Biochemist: The target is an HPr family phosphocarrier protein from Bacillales: MNKTYTIPFSEGLHARPASQFVQLVQDFDGHVQIDKEGKRINGKSVIHIMTLGAKKGDQLTIALTGEETAEAELFARLDDFFSA

The starting nanobody, numbered sequentially along its chain, is: QVQLVESGGGLVQPGGSLRLSCVDSRSISSNYIKNWYRQAPGKERELVAALASDGETGYADSVKGRFTISRDNAKNTVYLQMRDLKPEDTAVYYCNLFNMRTLSPSPWGQGTQVTVSS

Structure prediction before any mutation:
Amino acid sequence: MNKTYTIPFSEGLHARPASQFVQLVQDFDGHVQIDKEGKRINGKSVIHIMTLGAKKGDQLTIALTGEETAEAELFARLDDFFSA
Amino acid sequence: QVQLVESGGGLVQPGGSLRLSCVDSRSISSNYIKNWYRQAPGKERELVAALASDGETGYADSVKGRFTISRDNAKNTVYLQMRDLKPEDTAVYYCNLFNMRTLSPSPWGQGTQVTVSS
């Protein structure tokens, strides 16, 4: 399942928001992929998230691959994270 | 407190190479993300390269394939090997440590100037 989010952070996906994102997803039993304009990276990697160069207003598509209920629960948390 | 000292900058012709060093004057934890940033005049500071404690690396697209970040933990030193330098790489280069536990960066050092002049 996937969802697209608009980055609300004035600093973009800099080290702090990137680390907070990974803290939300690191224990998800499955794959987390982030796509920005065709660049696809491991969403459990703070390093790769930081290198996206993502800024406030950019769109990211997050793809979760795992158990259906766990995906839904994590997307609910991600909805809150990206609502700032 | 963490105090970082950058060195190794200089004036180089396009296509040239430099190796930057960043030494922490105090012991640092292995739980930090080690980063190189750069700032050109009139521009915002931008991430160039990052190195996680598990050895994973990442690079800005503009430098990928030309720059390599590495570390020597015995010397508390982080390196940035820069190859095939271009005028667009002209900037002050800073290293920085990001504490994953506290979600905070180290204080910024003075940086080291890299000038690539055609």

Structural biologist: Every structure and binding effect here is a computational prediction, not a measurement.

Biochemist: Does mutating the binder's isoleucine 33 to leucine and methionine 100 to leucine improve affinity?

Structural biologist: No, predicted affinity is about equal, so the starting design remains our baseline. In CDR1, Leu33 still covers target Val46 and Ile47. In CDR3, Leu100 only grazes the target, whereas methionine rested against its Ser19 and Val46.

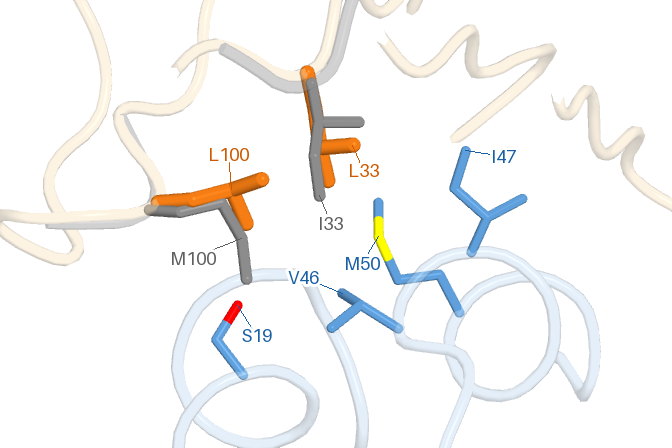
Leu33 and Leu100 near target Ser19, Val46 and Ile47, with old side chains gray, new ones orange and target residues blue. Here and below, any dashes link polar atoms that lie close in one sampled model; some don't hold up in repeat predictions, and the text doesn't count them.

Biochemist: Do glutamate 56 to tyrosine and leucine 103 to proline strengthen binding?

Structural biologist: No, predicted binding is far weaker, with no reliable pose. Glu56 in CDR2 hydrogen-bonds to target Ser45 and His48, and Leu103 in CDR3 meets target Gln20. Losing the carboxylate or constraining the loop could be responsible.

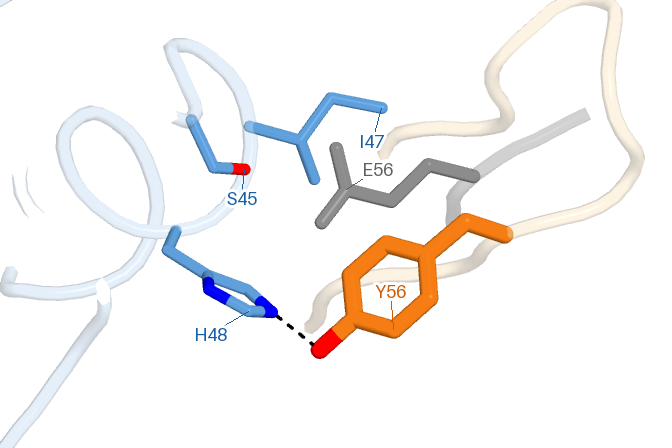
Glutamate 56 to tyrosine, near target Ser45, Ile47 and His48.

Biochemist: Do phenylalanine 98 to aspartate and leucine 103 to serine compromise recognition?

Structural biologist: Yes, predicted recognition suffers, and the pose is uncertain. Phe98 in CDR3 lies against target Ala15 and Arg16, and two smaller, polar replacements probably sacrifice packing.

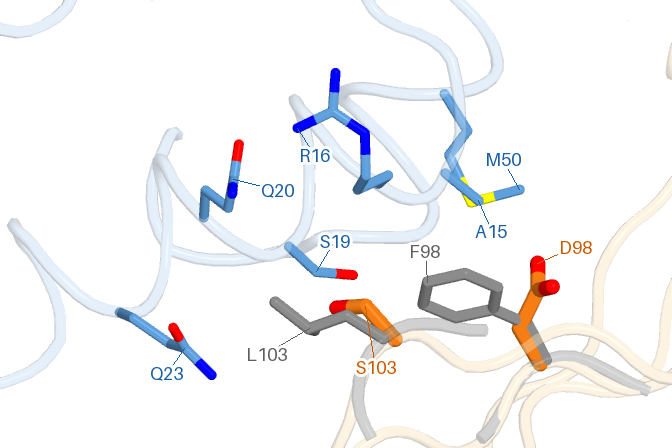
Asp98 and Ser103, overlaid on the baseline pose near target Ala15, Arg16 and Gln20.

Biochemist: Are tyrosine 59 to phenylalanine and leucine 103 to glutamine likely to hurt?

Structural biologist: No, the interaction probably stays the same. Either ring at CDR2 position 59 just brushes target Thr51. Gln103 trades packing for hydrogen bonds to target Arg16, Ser19, Gln20 and Gln23, without evident gain.

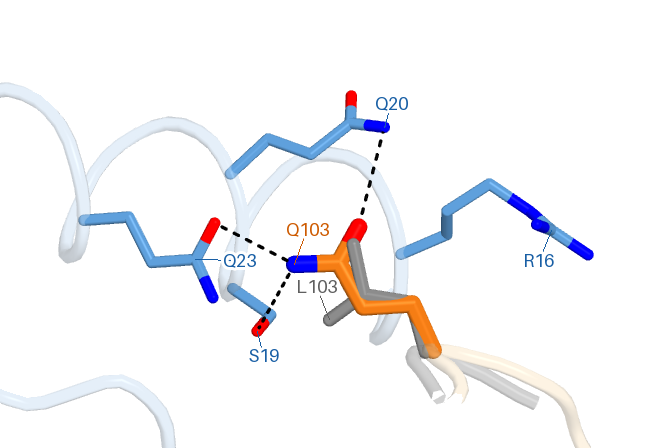
Leucine 103 to glutamine, near target Arg16, Ser19, Gln20 and Gln23.

Biochemist: Can the variant with tyrosine 59 to asparagine and phenylalanine 98 to tyrosine out-bind the baseline?

Structural biologist: No, a tie is predicted. Asn59 remains peripheral, while Tyr98 keeps target Ala15, loses Arg16 and makes no hydrogen bond to the target.

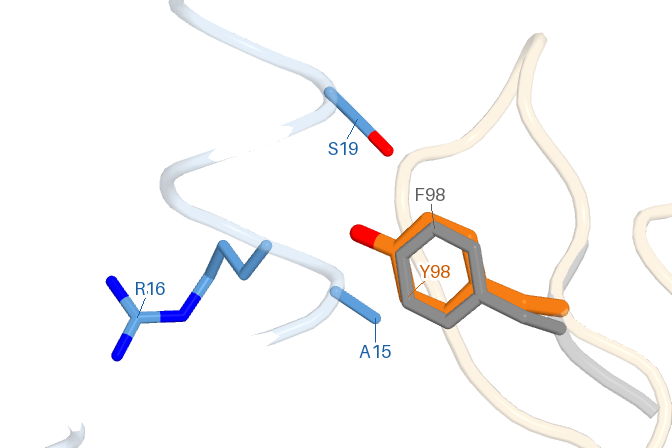
Phenylalanine 98 to tyrosine, near target Ala15, Arg16 and Ser19.

Biochemist: Does binding rise after asparagine 35 to tyrosine?

Structural biologist: No, computed binding stays flat. This CDR1 residue goes from skimming target Met50 to nestling against it and His14, so extra contact does not always pay.

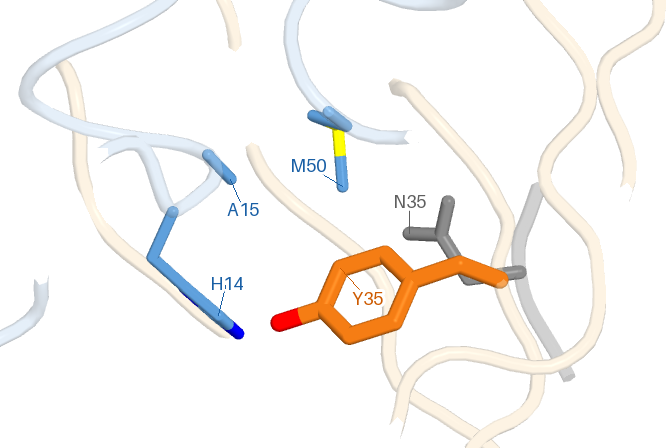
Asparagine 35 to tyrosine, near target His14 and Met50.

Biochemist: Does proline 105 to leucine improve affinity?

Structural biologist: Yes, predicted affinity is better, making this the baseline. Proline has no lasting target contact, but leucine reaches from CDR3 to target Ala15. The binder's framework Tyr37 and Leu47 also engage target His14, Tyr37 with a hydrogen bond, suggesting the whole face seats better.

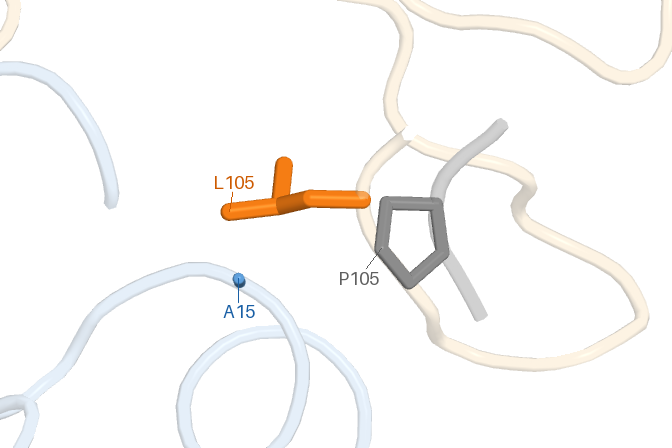
Proline 105 to leucine, beside target Ala15.

Biochemist: Do isoleucine 33 to tyrosine and tyrosine 59 to threonine strengthen the hold?

Structural biologist: No, modelled binding weakens. Tyr33 still meets target Val46 and Ile47, and Thr59 still grazes target Thr51, so the contacts don't explain it.

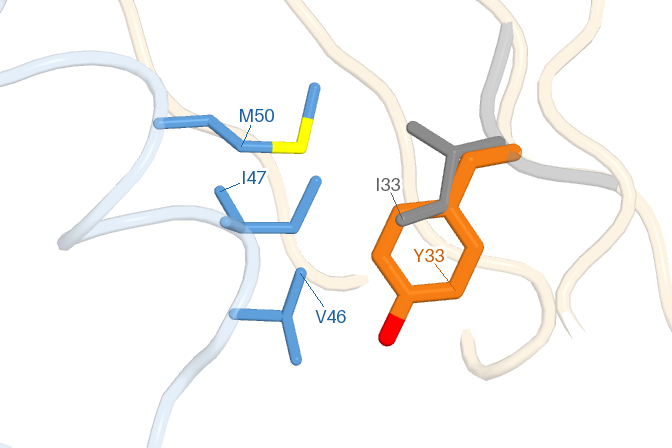
Isoleucine 33 to tyrosine, near target Val46, Ile47 and Met50.

Biochemist: Do glycine 58 to aspartate and phenylalanine 98 to tyrosine compromise recognition?

Structural biologist: No, predicted recognition improves, and both mutations enter the baseline. Where glycine hardly touches, Asp58 in CDR2 hydrogen-bonds to target His48 and Thr51, although binder Glu56 loses its bond to target Ser45. Tyr98 retains phenylalanine's packing with target Ala15, adds Met50, and hydrogen-bonds to Ser19 and the backbone of Ala15 and Arg16. Either mutation or both could account for the gain.

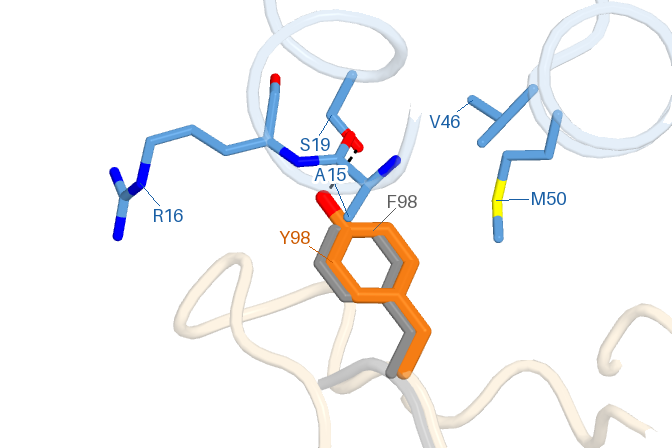
Phenylalanine 98 to tyrosine, near target Ala15, Arg16, Ser19 and Met50.

Biochemist: Would alanine 52 to tyrosine and leucine 103 to aspartate hurt?

Structural biologist: Yes, the expected loss is large, with no dependable pose. Ala52 in CDR2 sits against target Ile47, where a ring may not fit. Aspartate also removes leucine's nonpolar surface from target Arg16 and Ser19.

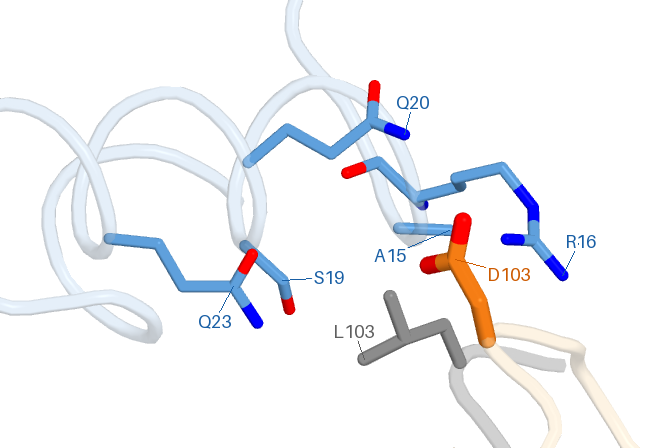
Leucine 103 to aspartate, overlaid on the baseline pose near target Arg16 and Ser19.

Biochemist: Can tyrosine 98 to glutamine with leucine 103 to tryptophan out-bind the baseline?

Structural biologist: No, it is predicted to fall far short, and its placement is uncertain. Glutamine may be unable to reproduce tyrosine's combined ring packing and hydrogen bonding, though tryptophan's part cannot be separated here.

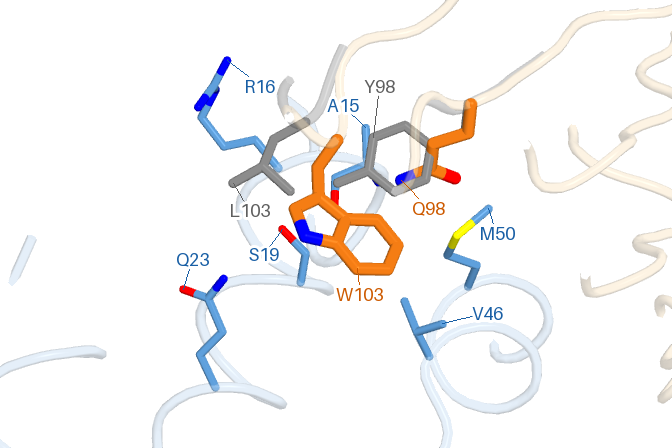
Gln98 and Trp103, near target Ala15, Arg16, Ser19 and Gln23.

Biochemist: Does binding rise with alanine 52 to leucine alone?

Structural biologist: No, computed binding falls sharply, leaving no trustworthy pose. The space beside target Ile47 seems too tight even for a chemically compatible, nonpolar side chain of this size.

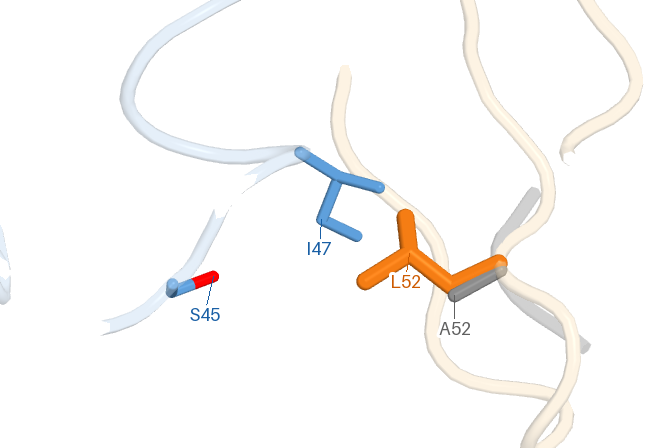
Alanine 52 to leucine, overlaid on the baseline pose near target Ser45 and Ile47.

Biochemist: Do aspartate 58 to glycine and tyrosine 98 to isoleucine improve affinity?

Structural biologist: No, predicted affinity is much poorer. Ile98 still touches target Ala15 and Met50, but both positions lose their hydrogen bonds. Binder Glu56 regains target Ser45, apparently too little to compensate.

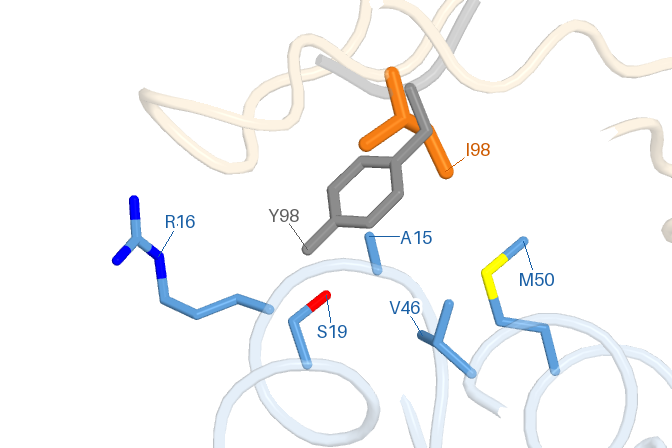
Tyrosine 98 to isoleucine, near target Ala15, Ser19 and Met50.

Biochemist: Do leucine 103 to tryptophan and serine 104 to arginine strengthen binding?

Structural biologist: Yes, predicted binding strengthens, and both join the baseline. Leucine covers target Arg16 and Ser19, while the broad indole extends along that helix to Gln20 and Gln23. Neither serine nor arginine at 104 holds a target contact, so tryptophan is the likelier contributor, though unproven. Binder Asp58 loses its hydrogen bond to target Thr51.

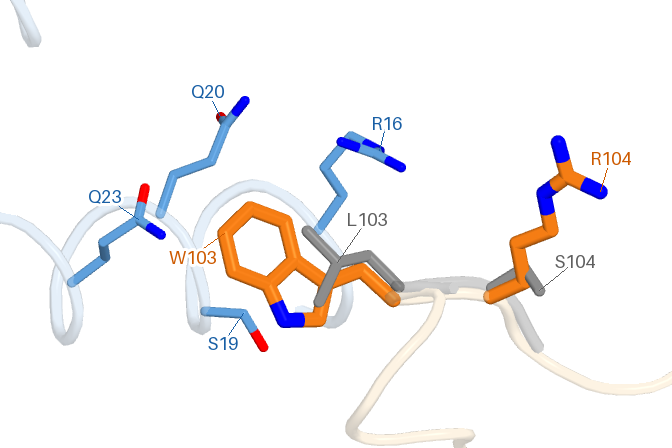
Trp103 and Arg104, with target Arg16, Ser19, Gln20 and Gln23.

Biochemist: Does aspartate 58 to tryptophan compromise recognition?

Structural biologist: Yes, severely in the prediction, which finds no convincing pose. Tryptophan removes the carboxylate that bonds to target His48 and probably crowds the helix around Thr51.

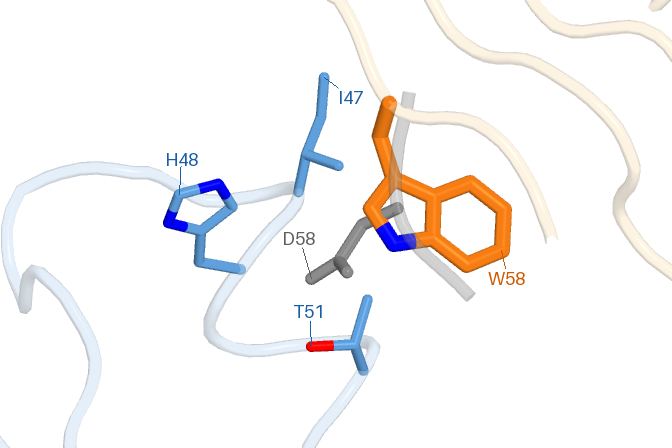
Aspartate 58 to tryptophan, near target Ile47, His48 and Thr51.

Biochemist: Are tyrosine 98 to leucine and tryptophan 103 to tyrosine likely to hurt?

Structural biologist: Yes, a large loss is expected. Tyr103 covers the same target residues as tryptophan, but Leu98 keeps only target Ala15 and loses the hydrogen bonds, making it the stronger suspect. Binder Glu44 also loses its salt bridge to target Lys55, and Asp58 its bond to target His48.

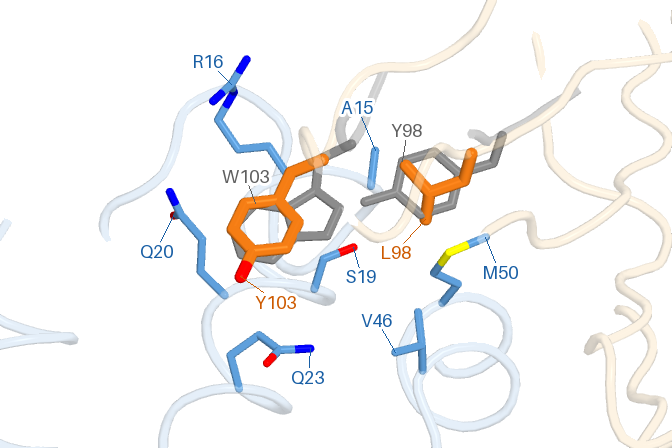
Leu98 and Tyr103, near target Ala15, Arg16, Ser19 and Gln20.

Biochemist: Can aspartate 58 to asparagine with tyrosine 98 to phenylalanine out-bind the baseline?

Structural biologist: No, it is predicted to fall short. Neutral Asn58 hydrogen-bonds to target Thr51 instead of His48. Phe98 preserves ring packing but cannot bond to target Ser19 or the Ala15 backbone. The charge, the hydroxyl or both may matter.

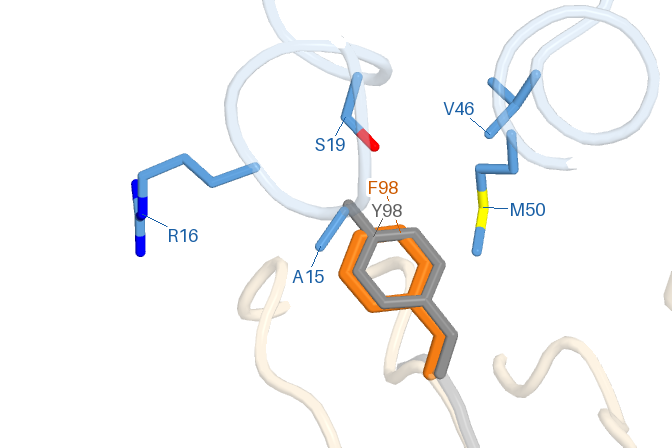
Tyrosine 98 to phenylalanine, near target Ala15, Ser19 and Met50.

Biochemist: Does binding rise after alanine 52 to methionine and tryptophan 103 to asparagine?

Structural biologist: No, modelled binding drops steeply, and no pose is reliable. Ala52 now only brushes target Ile47, yet methionine may still crowd it, while asparagine is too small to replace the indole's coverage.

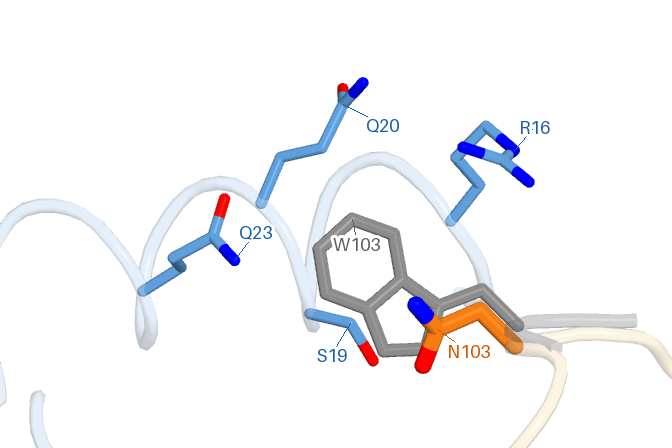
Tryptophan 103 to asparagine, overlaid on the baseline pose near target Arg16, Ser19, Gln20 and Gln23.

Biochemist: Does tyrosine 98 to leucine alone improve affinity?

Structural biologist: No, predicted affinity is far poorer, with an uncertain pose. This mutation suffices for a large loss, probably because leucine lacks both the ring against target Ala15 and Met50 and the hydrogen-bonding hydroxyl.

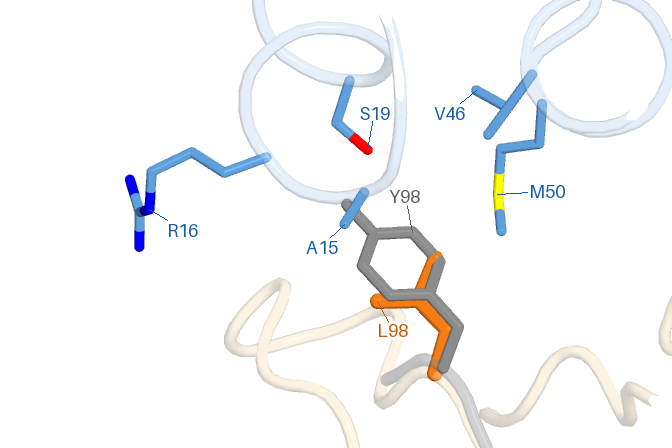
Tyrosine 98 to leucine, overlaid on the baseline pose near target Ala15, Ser19 and Met50.

Biochemist: Which design is best overall?

Structural biologist: The one carrying Asp58, Tyr98, Trp103, Arg104 and Leu105, which has a confidently modelled interface and is predicted to bind far better than the start: QVQLVESGGGLVQPGGSLRLSCVDSRSISSNYIKNWYRQAPGKERELVAALASDGETDYADSVKGRFTISRDNAKNTVYLQMRDLKPEDTAVYYCNLYNMRTWRLSPWGQGTQVTVSS

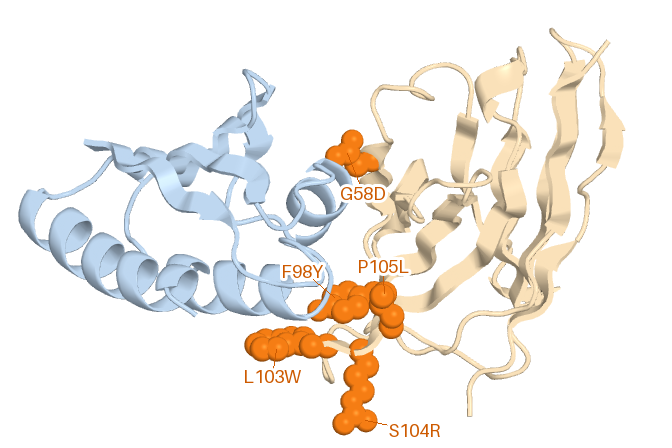
The final complex, target pale blue and binder pale orange, with side chains that differ from the start as orange spheres.

Biochemist: What does this target want from a binder?

Structural biologist: In CDR3, the predictions favor tyrosine at 98, packing and hydrogen-bonding among target Ala15, Ser19 and Met50, a broad aromatic at 103 along the target helix from Arg16 to Gln23, and leucine at 105 against target Ala15. In CDR2, they favor carboxylates at 56 and 58 facing target His48, and a small residue at 52. In the framework, Tyr37 and Leu47 meet target His14, while Glu44 and Asp61 pair with target Lys55 and Lys39, though none of those four is varied here.

The predictions argue against enlarging Ala52, putting tryptophan at 58 or losing the ring at 98. Small polar residues at 103 also look unpromising, although they appear only alongside other mutations.